The target is a PUA domain-containing protein.

Target sequence: MKNALTKNDNPASQAMNMTNEWSMRKRRPVRRKNIAPLLKRLEQDLGVDLSVDGGFLEMAEYGPWTMVFVEKTPIVVEVLDDENERCVFLTLRGFLDNLDAKKWVEVDHGAIPFLMNGADCMVAGIHAAEDSVEAGDLVWIRDMTHKRPLALGWAVHDAENLVTETKGKGVKTMHWVGDELWEME

Starting minibinder: PELNLTPEQFAKIQEMMAELGISPDDEEETIFGRLAKYMEENIDQVLDYGPDVLDLYAKVFKAYREVQANQ

Predicted starting complex, target first:
């Protein structure tokens, strides 16, 4: 495919926005009961009690991802991991109101420009990781000072090894502030 | 490039341009290049302004990349 061949030397680590130019498909209103299993997974896995009471809820397909919109903003994502297991997470806009969520990885500020360009997060930039992180988990990346969401993706190592490894990838980025999903209204 | 700035973001950009001595009449590459460089070099201070500032950073960085790609 010509688009894949013309990509610059600054590769995105994830195929989301860069390889397929995904769009939201099958976007339709839903009721709270239709997303109750997703809300339960968020509470179990992230400790997040997502308030959707009285809100306008929608679901859609975004490439291989299932998206939930709250008040027209994409807030929840469901995706399959490499073992075809269902994973439920927040989008970065979803984390803005849920900064106490589990599964975080903290980076020093030198990593921020690279993450804001969609690069994978290298272990050398990782300052700390929340204790429950396991290899293969979805994690969100935040800055070490203000704890602001920057990117999210798949952890390569558990919490201890994310901090102690000296070389290589730590998180395979799939969604970052400034990507097409972030800019979606 | 179109930045789609909120009023708060626009005010912050104007403040940074004034502090840096950037004229609105300067070339776009100069404007966005100097803004991007300032924000990158002062990331700790930039992050201090609240959650909307990361969106602003992303918009400035994207604008600079687009200007460079068109040169």

All structures and binding effects described here are computed predictions, not measurements.

## Trial 1: F61Y

Binder Phe61, in helix 3, rests against target Asn117. If F61Y were made, binding would probably match that of the starting design, our first reference. Tyr61 keeps the contact and, despite some reshuffling elsewhere, its hydroxyl seems to add nothing.

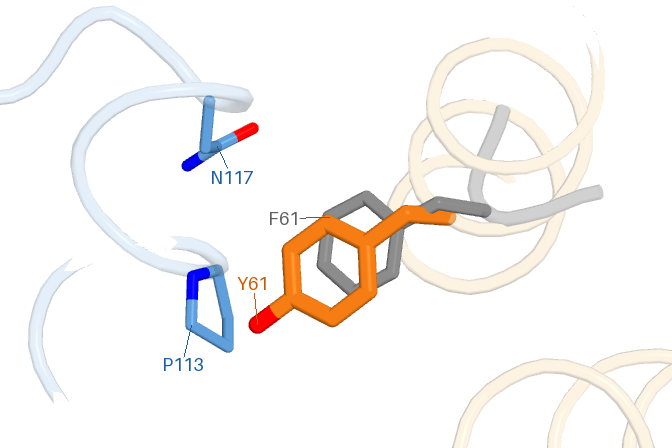
F61Y beside target Pro113 and Asn117, with the old side chain gray, the new one orange and target residues blue. Only one of the repeated predictions is pictured each time, with dashes for its possible hydrogen bonds; only those that persist from model to model count as bonds in the text.

## Trial 2: D48N

D48N removes the charge from binder Asp48, which hydrogen-bonds from helix 2 to target His146. The variant is predicted to be on par with the reference. Asn48 keeps the bond, suggesting that the charge is dispensable.

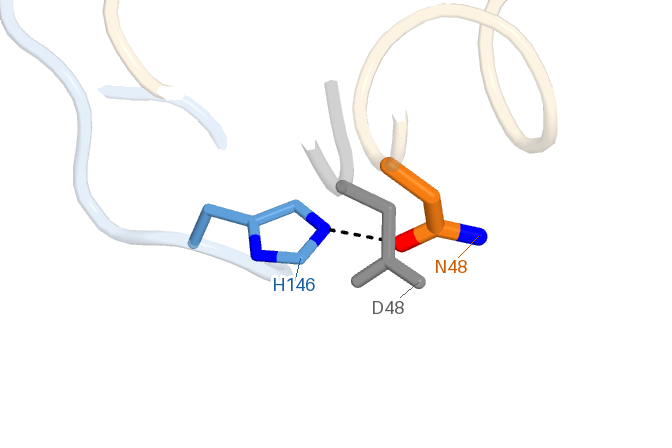
D48N beside target His146.

## Trial 3: K62R

Binder Lys62, in helix 3, forms a salt bridge with target Glu183. Per the model, K62R probably leaves recognition intact. Arg62 merely leans on Glu183, but a new salt bridge between binder Asp55 and target Arg93 may compensate.

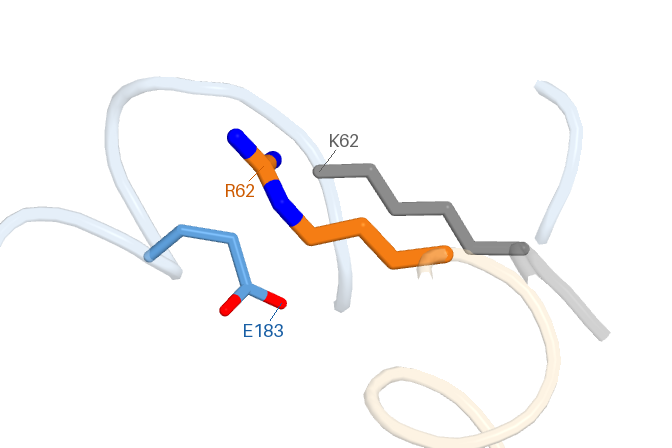
K62R beside target Glu183.

## Trial 4: D44Y

Binder Asp44, in helix 2, lies against target His109 and hydrogen-bonds to it. D44Y leaves the design a weaker predicted binder. Its placement is uncertain, so I can only infer that a bulky ring suits this polar spot poorly.

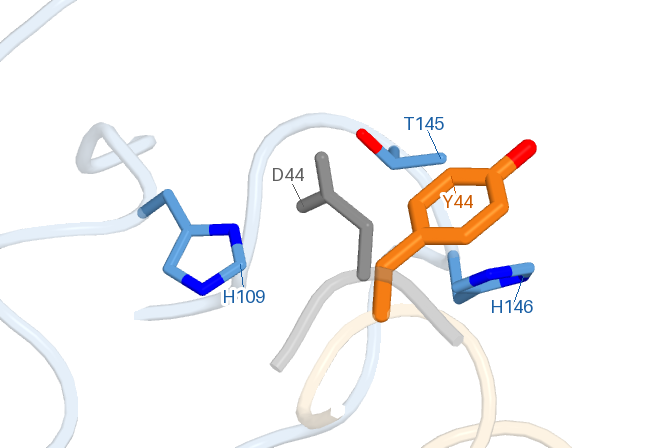
D44Y with target His109, Thr145 and His146.

## Trial 5: D48S

D48S shortens the binder side chain that hydrogen-bonds to target His146. With this mutation, binding would be expected to stay about the same. The binder shifts, and Ser48 touches His146 without the bond, which therefore appears to contribute little.

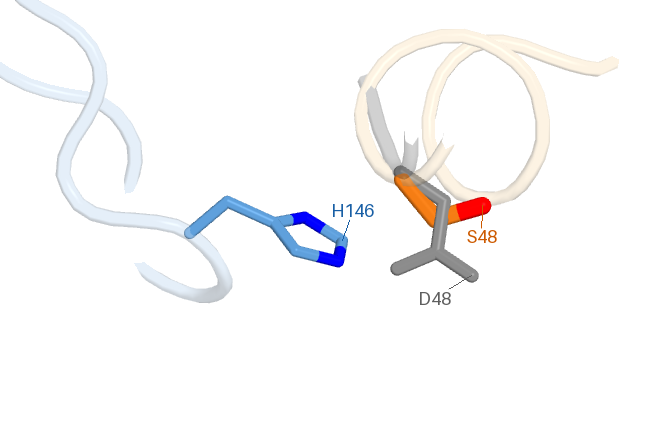
D48S near target His146, with the old binder laid onto the new pose.

## Trial 6: L47A

L47A trims binder Leu47, in helix 2, which contacts target His109 and hydrogen-bonds through its backbone to target Arg148. The prediction is looser binding than the reference. No reliable arrangement emerges, but alanine could still make a backbone bond, so the lost hydrophobic bulk is the likely cause.

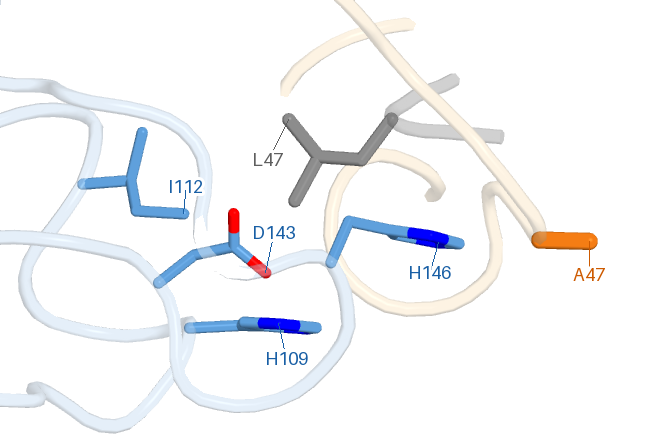
L47A laid onto the earlier design's pose, with target His109, Ile112, Asp143 and His146.

## Trial 7: D55W

Binder Asp55, in helix 3, hydrogen-bonds to target Trp182. According to the model, D55W probably impairs recognition. The complex is too uncertain to read contacts from, though an indole cannot replace the carboxylate as an acceptor and may crowd the site.

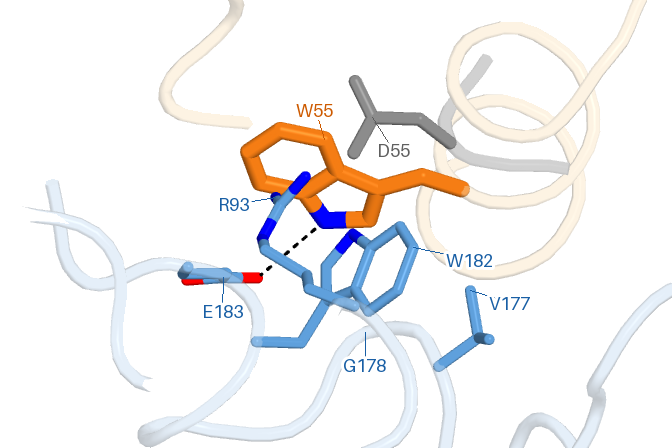
D55W among target Arg93, Val177, Gly178, Trp182 and Glu183.

## Trial 8: A58G

Binder Ala58, in helix 3, sits against target Val177. A58G makes for a weaker binder in the prediction, with no dependable placement. Glycine removes the methyl group and tends to destabilize helices, and either could be responsible.

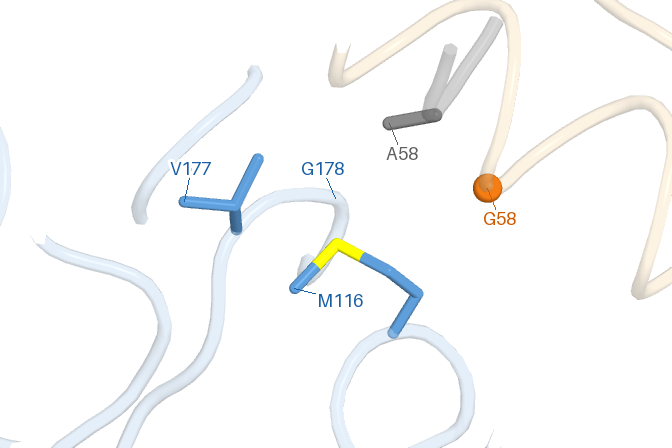
A58G with target Met116, Val177 and Gly178.

## Trial 9: L47F

L47F enlarges binder Leu47, the residue touching target His109 and Arg148. If it were made, the model expects binding to suffer. The contacts cannot be trusted, but since alanine also falls behind, the site seems to prefer leucine's size and shape.

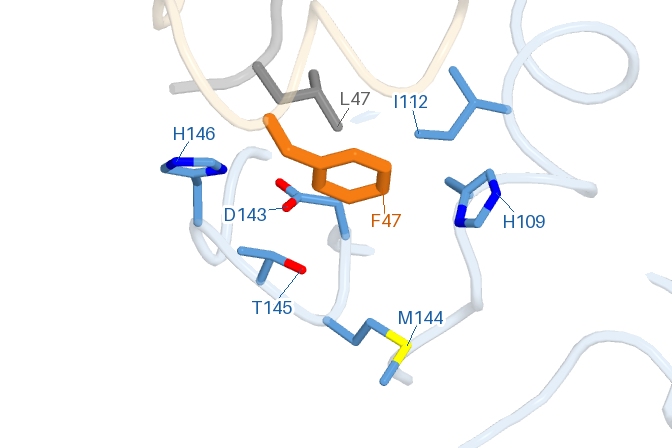
L47F among target His109, Ile112, Asp143, Met144, Thr145 and His146.

## Trial 10: A58S

A58S adds a hydroxyl where binder Ala58 meets target Val177. Predicted binding is level with the reference. Ser58 grazes target Met116, Val177 and Gly178, and binder Lys62 gains a hydrogen bond to the Gly178 backbone. Set beside glycine, this suggests that a small side chain suffices, provided there is one.

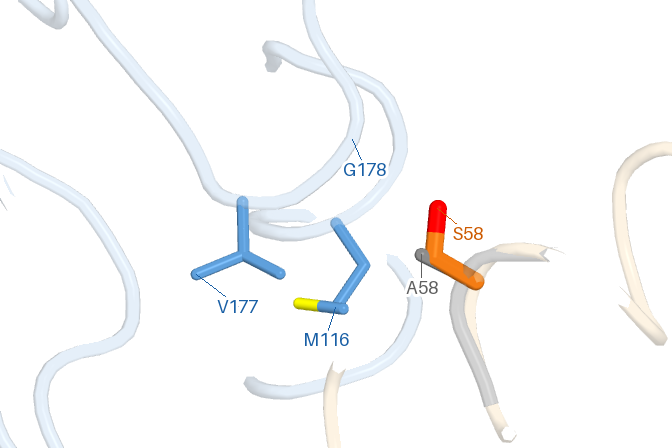
A58S with target Met116, Val177 and Gly178.

## Trial 11: Y49E

Binder Tyr49, in helix 2, has no consistent contact with the target. Per the model, Y49E probably enhances recognition, and this variant becomes the reference.

Glu49 only brushes target Arg148, but its neighbours rearrange. Binder Asp44 switches its hydrogen bond from target His109 to His146, while binder Asp48 loses its bond to His146. Binder Leu47 takes over from Leu54 in packing against Arg148, and binder Pro51 meets target Leu96. Attraction to the positive arginine, or this resettling, may explain the gain.

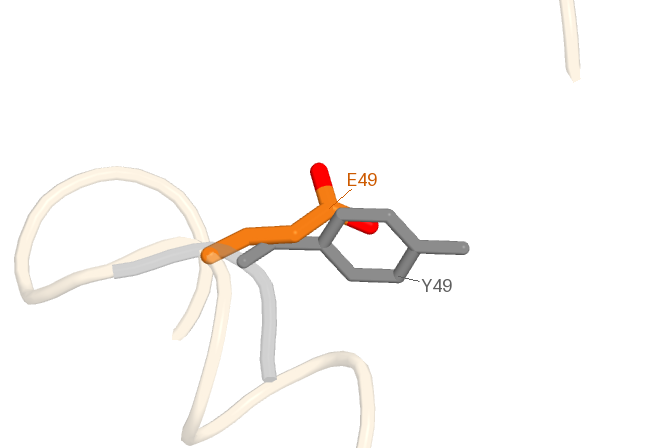
Y49E, with no target residue close enough to draw.

## Trial 12: I43Y

Binder Ile43, in helix 2, nestles against target His109 and Ile112. I43Y leaves the design a far weaker predicted binder. Tyr43 keeps both partners and reaches target Asp143, and binder Phe61 gains target Pro113. However, binder Leu47 loses His109 and Ile112, and binder Asp44 loses its bond to target His146. The larger ring probably pushes Leu47 out of its seat.

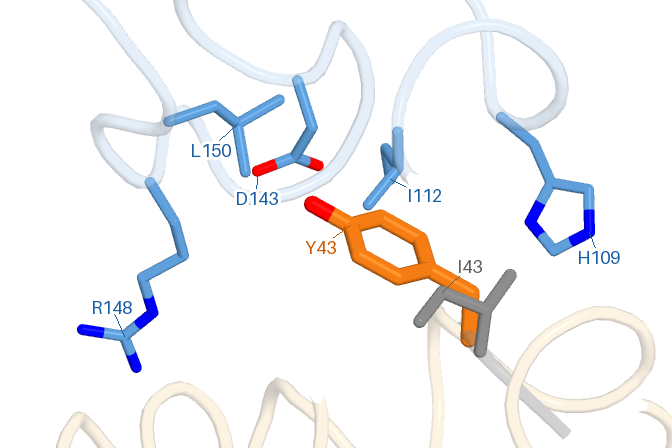
I43Y among target His109, Ile112, Asp143, Arg148 and Leu150.

## Trial 13: D48E

In the reference, binder Asp48 now simply rests on target His146. If D48E were made, binding would be expected to improve, so it is carried forward with Y49E. Glu48 stays against His146 and adds a hydrogen bond from its backbone to target Arg148. Asparagine and serine changed little, albeit before Y49E, so extra length may be what lets the backbone settle.

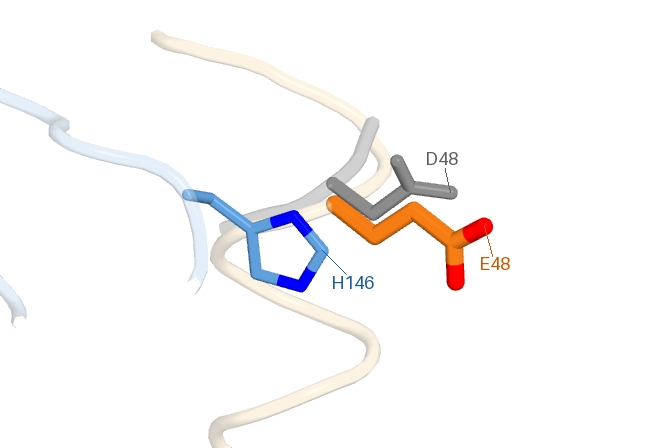
D48E beside target His146.

## Trial 14: Y38H

Y38H replaces binder Tyr38, a helix 2 residue with no lasting target contact. The computed binding is about equal to that of the reference. His38 finds no steady partner either, which fits a position outside the interface.

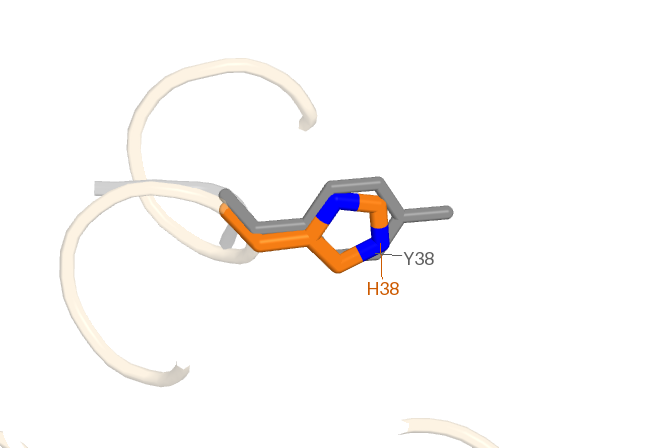
Y38H, with no target residue near enough to show.

## Trial 15: F61L

Binder Phe61 lies against target Met116 and Asn117 in the current reference. The model indicates that F61L probably improves recognition, and the mutation joins the reference. Leu61 only skims target Pro113 and Met116, but binder Lys62 gains a hydrogen bond to the backbone of target Gly178, and binder Arg65 settles against Asn117. Since tyrosine made no difference earlier, I suspect that shedding the ring lets helix 3 sit better.

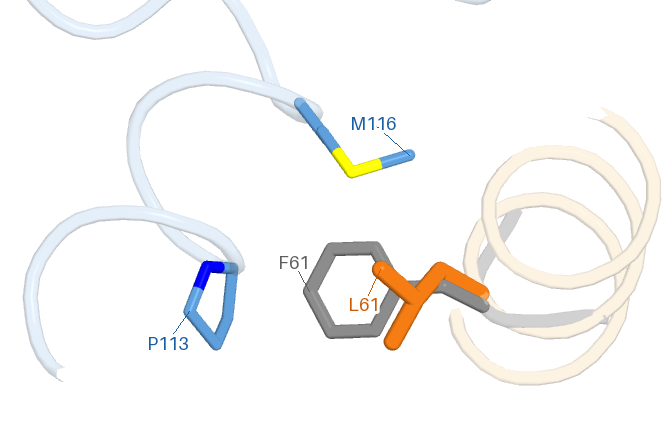
F61L near target Pro113 and Met116, with the old binder laid onto the new pose.

## Trial 16: G50E

Binder Gly50, in the loop between helices 2 and 3, lightly contacts target Arg148. G50E yields a weaker predicted binder. Glu50 hardly engages Arg148, although binder Glu49 gains a backbone hydrogen bond to it and binder Pro51 now rests on it. Meanwhile, binder Asp44 loses a hydrogen bond to target Thr145, and binder Leu54 leaves target Leu150. The turn may need glycine's flexibility to position both helices.

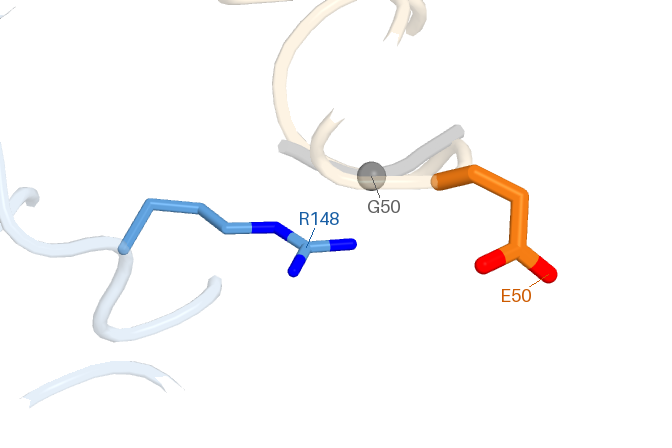
G50E beside target Arg148.

## Trial 17: E40D

Binder Glu40, in helix 2, lies across target Pro113. Were E40D made, predicted binding would be essentially unchanged, so the reference stands. The shorter Asp40 scarcely reaches Pro113, suggesting that this contact matters little.

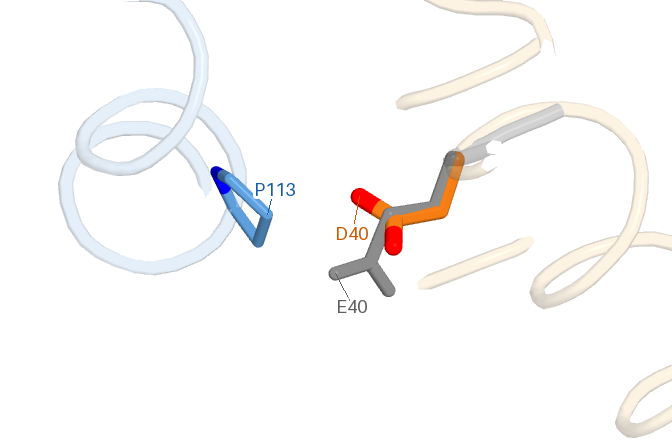
E40D beside target Pro113.

## The final design and what the target wants

The best design is D48E/Y49E/F61L. It is predicted to bind far better than the start, and its interface is modelled with confidence.

Final sequence: PELNLTPEQFAKIQEMMAELGISPDDEEETIFGRLAKYMEENIDQVLEEGPDVLDLYAKVLKAYREVQANQ

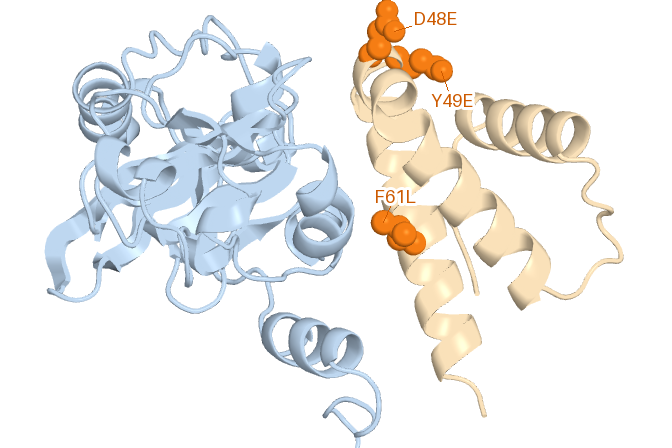
The final complex, with the target pale blue, the binder pale orange and the D48E/Y49E/F61L side chains as orange spheres.

On binder helix 2, the predictions favor medium-sized aliphatic residues, Ile43 and Leu47, against target His109 and Ile112. Beside them, they favor a small polar Asp44 bonding to target Thr145 and His146, and glutamates at 48 and 49, near target His146 and Arg148. The backbones of binder residues 47 and 48 both hydrogen-bond to that arginine.

On helix 3, binder Pro51, Leu54, Tyr57 and Ala58 cover a hydrophobic surface formed by target Leu96, Met116, Leu150 and Val177. Binder Asp55, Lys62 and Arg65 add hydrogen bonds to target Trp182, Gly178 and Asn117, respectively. The predictions favor alanine or serine at binder position 58 and leucine over an aromatic ring at 61, while positions 38, 40 and 62 tolerate the replacements tried.

They argue against aromatic bulk at binder positions 43, 44, 47 and 55, against trimming Leu47 or Ala58, and against glutamate in place of the loop's Gly50.